A nanobody against a bacterial CopG family transcriptional regulator

A histidine set among leucines marks one helical face of the target, a bacterial CopG family transcriptional regulator. The starting nanobody lies across this face and a neighbouring helix, where hydrophobic side chains mingle with charged ones. Every structure and every effect on binding described here is predicted by computation, and none is measured.

Target sequence: MTTSVNTTKVYDEIIEFIAAGTTPQSVIDFKLSDAAKDRLEDLVYRAKTEGLTGSDQRELDHFLTLEHIMLLAKVKARQYISAE

Starting nanobody: EVQLVESGGGLVQPGGSLTLSCAASGFPFRLFYVAWYRQAPGKKRELVAGISARGATFYMDSVKGRFTISRDNAKNSVYLQMNSLRAEDTAVYYCARGLVFGLDDDDYDHWGQGTLVTVSS

Here is the predicted structure of the unmutated complex.
């Protein structure tokens, strides 16, 4: 089975990326897969049209926090690259 | 329809200040990253500053300390306060949106029409 149903979160790729170990360049280059972007767009669409509750709202909140951290990490990683 | 409209550009003397505004409509603004880019004559469009949905900010080294990006989600707007302006800041400034932060132009799916900033004595 290649698809995780009801357990895959938009931020799982960020967590896996961090856990696998990083370099400054890998942090700068990190991007979500198209599948993760599609799930995120779906969450954003439902938030616009219906509002979110329960686990979907928590998923979106966690993603926004991790994206905030990833932006700060990309800023720092650029400084390391520039110091070389 | 997704719209981003820049305003606040103009002619200013070196050392002067301007505030650019980007008014957004047609999408859930609070969930999107917004960036300012600029394009000087004969140059490629370049990232200037960005702000995440949660308010994290990023600045290119050439503007850090002089420019401040902010957002007001109640007004669906992003601002760029530009202080200590220099001739090299002369450019058309664009705002752009994305779901995630990116360093490449193609990470942003909608762009404004731009507002011209001219810094000359």
């Amino acid at each position: 089975m290649t698809t995780s149903v009801n357990t895959t979160k938009v931020y799982d790729e960020i967590i896996e990326f961090i856990a696998a170990g990083t370099t400054p360049q890998s942090v700068i280059d990190f991007k979500l897969s198209d599948a993760a972007k599609d799930r995120l767009e779906d969450l954003v669409y439902r938030a616009k049209t219906e509002g979110l509750t329960g686990s979907d709202q928590r998923e979106l909140d966690h993603f926004l926090t991790l994206e905030h951290i990833m932006l700060l990490a990309k800023v720092k990683a650029r400084q390391y690259i520039s110091a070389e | 329809e997704v719209q981003l409209v820049e305003s606040g550009g103009g002619l200013v003397q070196p050392g002067g200040s301007l505030t650019l505004s980007c008014a957004a409509s047609g999408f859930p603004f609070r969930l999107f990253y917004v960036a300012w880019y600029r394009q000087a004559p004969g140059k490629k469009r370049e990232l200037v500053a960005g702000i995440s949905a949660r308010g994290a900010t990023f600045y290119m080294d050439s503007v850090k300390g002089r420019f401040t990006i902010s957002r007001d989600n109640a007004k669906n707007s992003v601002y760029l306060q530009m202080n200590s302006l220099r001739a090299e800041d002369t450019a058309v400034y664009y705002c752009a949106r994305g779901l995630v932060f990116g360093l490449d132009d193609d990470d942003y799916d909608h762009w404004g029409q731009g507002t011209l900033v001219t810094v000359s004595s």

Residues are numbered sequentially along each chain, not by an antibody scheme. The histidine is target H68, and A56 in the binder's CDR2 rests on it and on target L71 and L72. CDR1 covers target V44, K48 and L60, while CDR3 reaches from target K31 and L40 across to K74 and R78. Each variant is compared with its parent, the best design so far.

The first variant, F58A with D107I, is predicted to weaken binding and is set aside. In the parent, F58 of CDR2 lies against target V75 and R78, and D107 of CDR3 forms a salt bridge with target K31. The mutations remove an aromatic ring and a negative charge, and the variant cannot be placed reliably on the target. Either loss could be responsible.

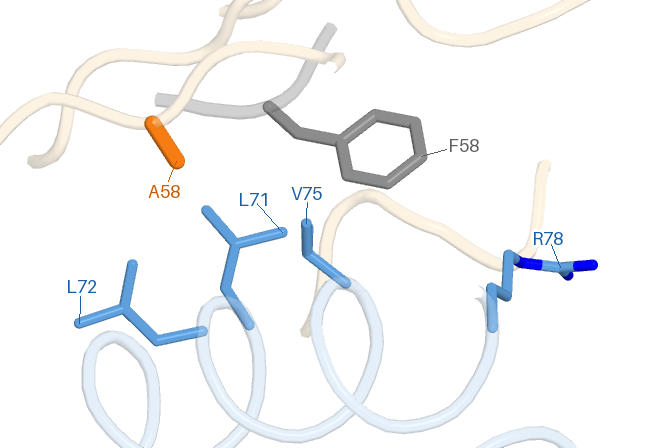
F58A beside target L71, L72, V75 and R78, with the old side chain gray, the new one orange and target residues blue. The close-ups each come from a single predicted structure, whose polar contacts are dashed; the text follows the consensus of the predictions, so the two can differ.

S52V with D105E is predicted to be advantageous, and both pass into the new parent. In CDR2, S52 only grazes target H68 and L71, whereas valine packs against both, as suits a branched nonpolar side chain. Position 105 in CDR3 has no lasting target contact with either acid. Elsewhere, binder Y33 and V100 gain contacts with target E67 and K37 respectively, and binder D104 pairs with target R78, while the backbone of binder F101 loses its hydrogen bond to target E67. The valine offers the more direct explanation, but its effect is not isolated.

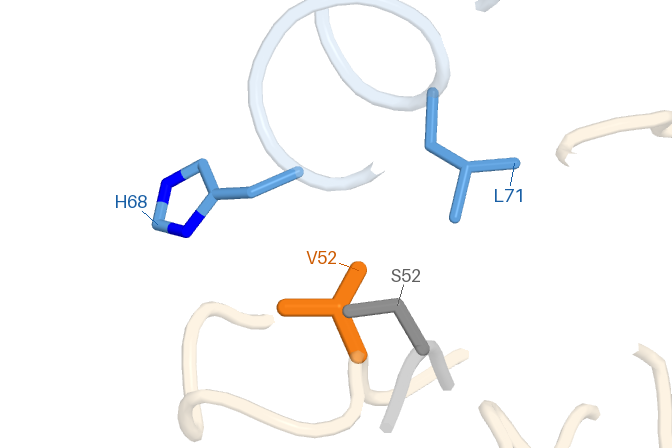
S52V beside target H68 and L71.

The combination of P28I and L99A is predicted to strengthen binding and becomes the parent. In CDR1, proline touches target V44 and K48, and isoleucine shifts to A47 and K48. In CDR3, leucine spans target L40, E41 and V44, but alanine keeps only L40. CDR2 also adjusts: among other changes, the A56 backbone gains a hydrogen bond to target H68, and F58 loses target V75. The net gain does not show that each mutation helps.

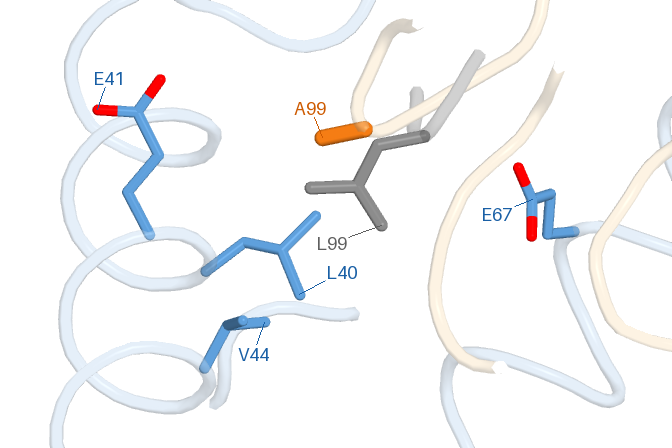
L99A beside target L40, E41, V44 and E67.

F32M with A53V is predicted to be severely damaging, and the parent stands. F32 in CDR1 rests on target V44, while A53 in CDR2 lightly touches target L64 and E67. The variant has no dependable bound arrangement. A flexible methionine may replace the ring poorly, or valine may crowd the approach of CDR2 to the helix.

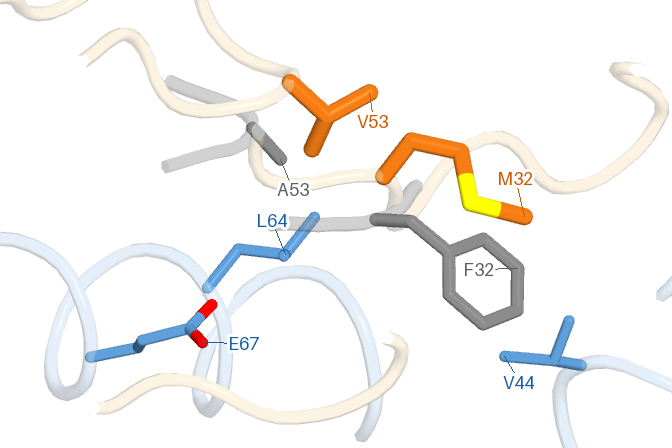
A53V and F32M with target V44, L64 and E67.

Weaker binding is predicted for R54L, which is not kept. This CDR2 arginine packs along target L64 and H68, forms a salt bridge with D61 and donates a hydrogen bond to T65. Leucine still lies against target L64, T65 and H68 but can make neither polar interaction. Hydrophobic contact alone thus appears to do only part of the arginine's work.

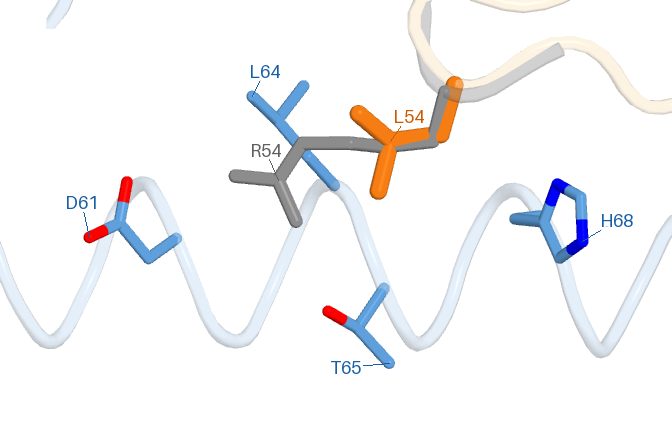
R54L among target D61, L64, T65 and H68.

G26A together with F101Q is predicted to weaken binding greatly, and both are dropped. In the parent, the backbone of G26 in CDR1 hydrogen-bonds to target K48, and F101 in CDR3 covers target L71 and K74. No trustworthy complex emerges for the variant. Polar glutamine is plausibly a poor substitute for a ring lying on leucine and the hydrocarbon stem of lysine, although losing the glycine may also matter.

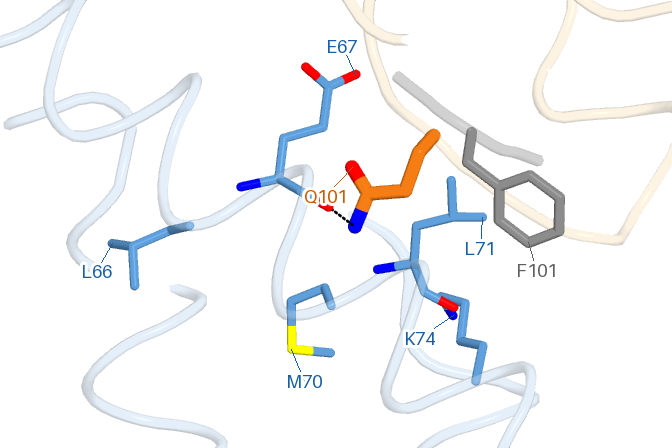
F101Q with target L66, E67, M70, L71 and K74.

G26S with A53L is predicted to be highly damaging and leaves the parent unchanged. The variant's position on the target is uncertain, and so is the fate of the hydrogen bond from binder G26 to target K48. Leucine adds considerable bulk where binder A53 just reaches target L64 and E67. Crowding would fit both this result and the variant containing A53V, though each carries a second mutation.

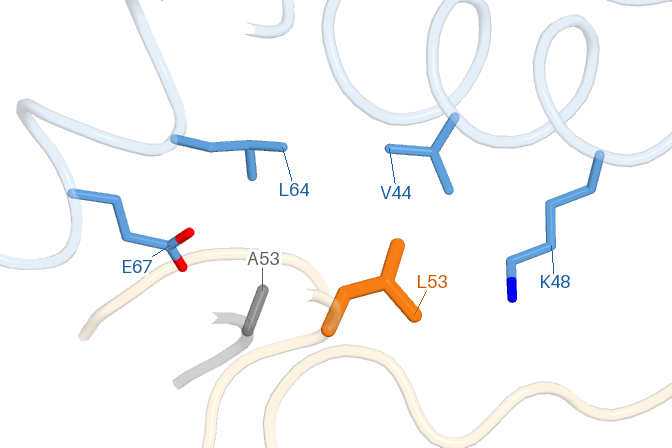
A53L with target V44, K48, L64 and E67.

L103E is predicted to strengthen binding and is carried forward. The CDR3 leucine makes only marginal contact with target R78, whereas glutamate forms a salt bridge with it. Since this is the only mutation, the gain belongs to it, most likely because a poorly used hydrophobic group gives way to a complementary charge.

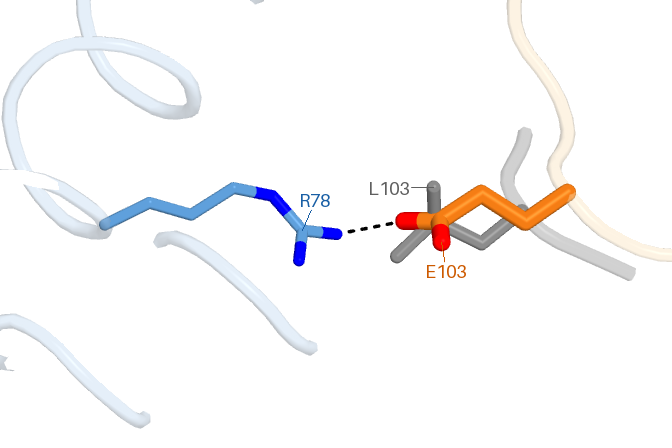
L103E beside target R78.

The pair G26H and I28T is predicted to be damaging and is discarded. Binder position 26 only brushes target K48, as glycine in this parent and as histidine in the variant. Binder I28 packs against target A47 and K48, but the smaller, more polar threonine retains just a light touch on K48. That lost packing is the visible difference, though the histidine may share the blame.

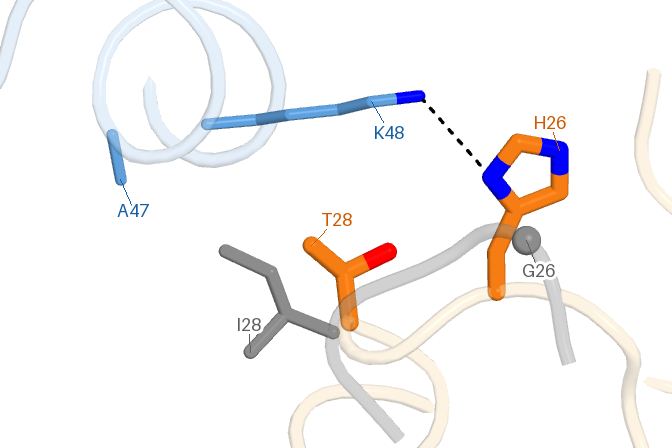
I28T and G26H beside target A47 and K48.

For R54H, the prediction is much weaker binding, so arginine stays. In the parent it engages target D61, L64, T65 and H68, with a backbone hydrogen bond to H68 as well. Histidine is shorter and mostly uncharged, and probably cannot span these partners. The variant yields no reliable complex in which to check this.

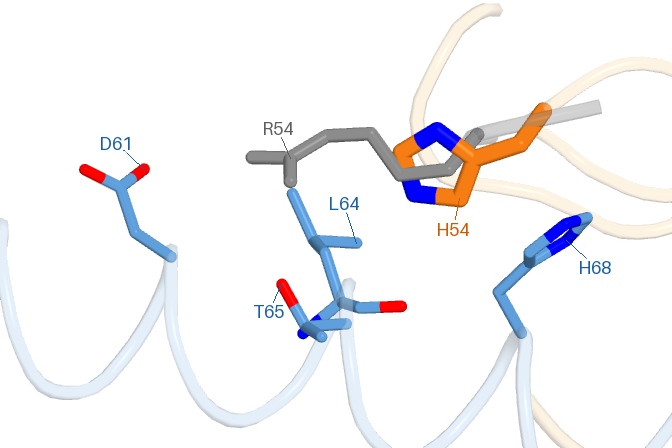
R54H among target D61, L64, T65 and H68.

G26K with T57A is predicted to weaken binding, and neither is retained. Before and after, binder position 26 skims target K48, and position 57 in CDR2 skims target L71 and V75. The contacts do not explain the loss.

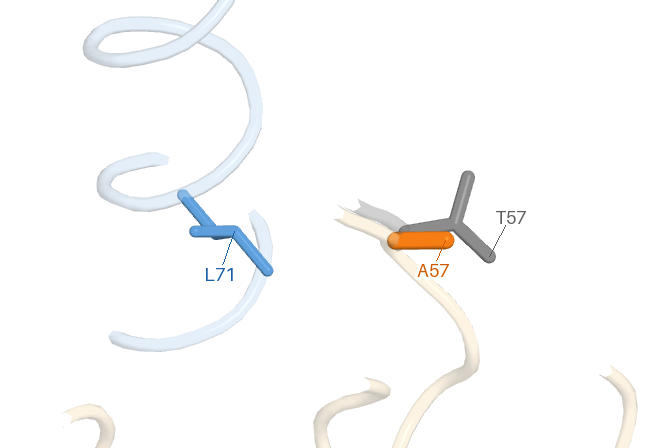
T57A beside target L71.

A53N is predicted to be severely damaging, and the parent keeps its alanine. That residue scarcely contacts target L64 and E67, yet replacing it is enough to leave the binder without a well-defined placement. All three larger residues tried here, polar or nonpolar, accompany large losses. The likely inference is that there is little room, either against the target or within the loop itself.

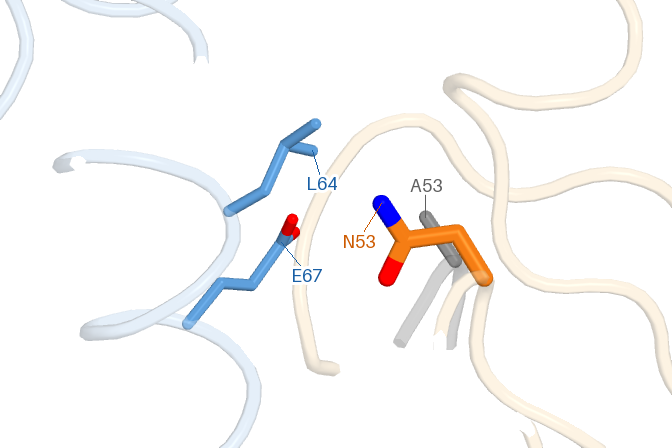
A53N beside target L64 and E67.

Combining G55S and A99R is predicted to weaken binding sharply, and the variant is rejected. In the parent, G55 of CDR2 lies just within reach of target H68, and A99 makes faint contact with target L40, E41 and E67. Arginine might seem suited to those glutamates, but no credible bound structure results. Its bulk and charge may fit badly beside target L40, or serine may disturb a turn that needs glycine.

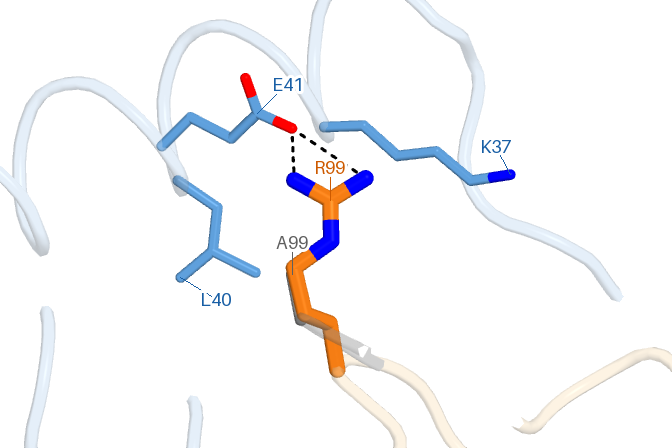
A99R with target K37, L40 and E41.

G26K with F32A is predicted to be damaging and is not adopted. Binder position 26 loses its slight contact with target K48, position 32 leaves V44, and I28 comes away from target A47. New contacts appear, with binder L31 on target V44, and binder A99 and R97 on target E41, the arginine through a salt bridge. They apparently fail to make up for what CDR1 gives up.

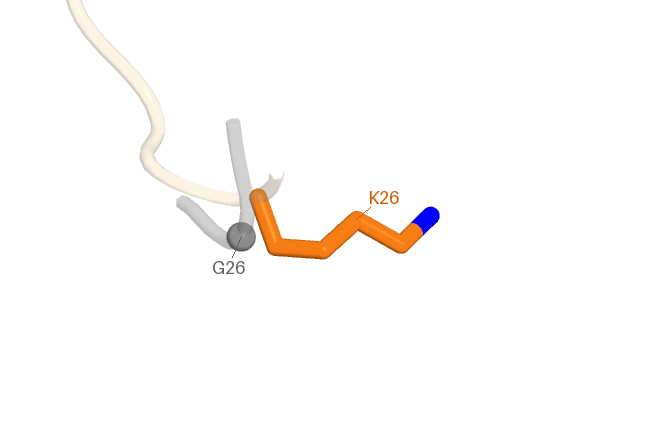
G26K, with no target residue near enough to be drawn.

A99L is predicted to be advantageous and gives the new parent. Where alanine hardly meets the target, the restored leucine packs against L40, E41 and V44, and binder L31 also gains contact with V44. A larger aliphatic side chain seems to fill this patch better. The result suggests that P28I drove the earlier joint gain and that L99A merely travelled with it.

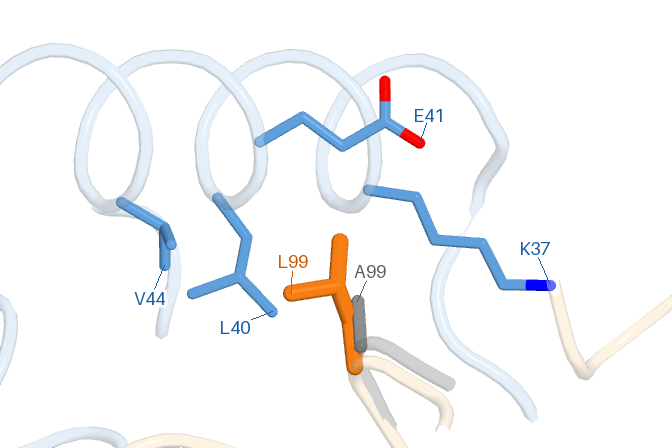
A99L with target K37, L40, E41 and V44.

F58Y is predicted to be tolerated, with no clear change in binding, and the parent keeps phenylalanine. Both rings lie on target L71, but tyrosine gives up the contact with target R78. The shared aromatic surface may be what counts, with the hydroxyl adding no evident benefit.

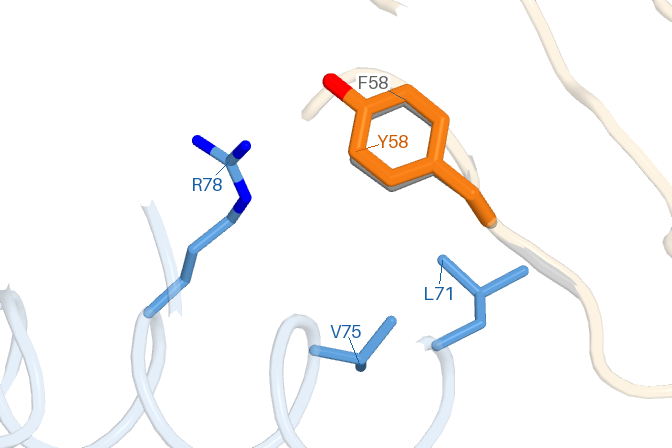
F58Y beside target L71, V75 and R78.

With F32G, binding is predicted to weaken, and the parent is retained. The binder's phenylalanine covers target V44, while glycine makes no persistent contact. This single mutation supports a role for the ring, which the variants containing F32M and F32A could only suggest. Glycine may also loosen CDR1.

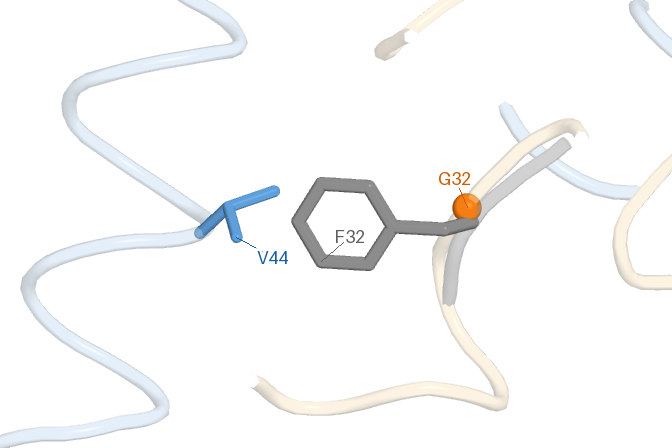
F32G beside target V44.

R54P is predicted to be very damaging and is not carried forward. Proline keeps none of the arginine's contacts with target D61, L64, T65 and H68. The losses spread: binder V52 leaves target E67, binder A56 loses its backbone hydrogen bond to target H68, and binder L31 leaves target V44, although the binder's G26 backbone gains a hydrogen bond to target K48. Proline probably distorts CDR2 as well as removing a well-connected side chain.

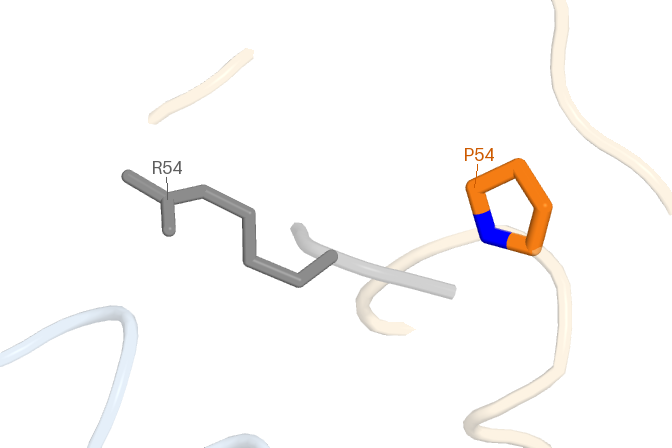
R54P, with the old binder laid onto the new pose and no target residue near enough to be drawn.

The best design is the parent established by A99L. It differs from the start by P28I, S52V, L103E and D105E, is predicted to bind far better, and has a confidently modelled interface.

Final nanobody: EVQLVESGGGLVQPGGSLTLSCAASGFIFRLFYVAWYRQAPGKKRELVAGIVARGATFYMDSVKGRFTISRDNAKNSVYLQMNSLRAEDTAVYYCARGLVFGEDEDDYDHWGQGTLVTVSS

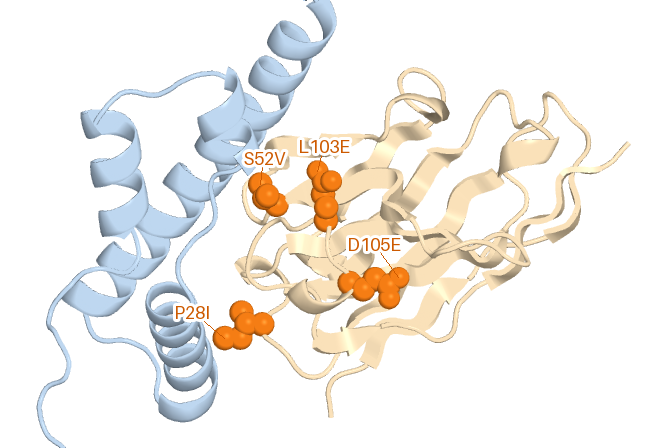
The whole final complex, with the target pale blue, the binder pale orange and the side chains that differ from the start as orange spheres.

The predictions favor a binder whose CDR2 fits closely around target H68 and its flanking leucines. Binder position 54 is best served by arginine, which combines packing with polar bonds to target D61 and T65. Around it, the favored design has a compact hydrophobic valine at 52, alanines at 53 and 56, and an aromatic ring at 58, where phenylalanine and tyrosine do about equally well. Binder F101 continues this cover over target L71 and K74.

On the neighbouring helix, from target L40 to K48, the predictions favor substantial hydrophobic side chains: binder I28, L31, F32 and L99. At the basic rim they favor acids in CDR3, with binder E103 facing target R78, and binder D104 and D107 facing target K31 and K37, though only E103 is tested alone. They argue against enlarging binder position 53, replacing R54, or trimming the side chains at 32 and 99. Every variant that replaces binder G26 also fares worse, but always alongside another mutation, so the case for keeping that glycine is less certain.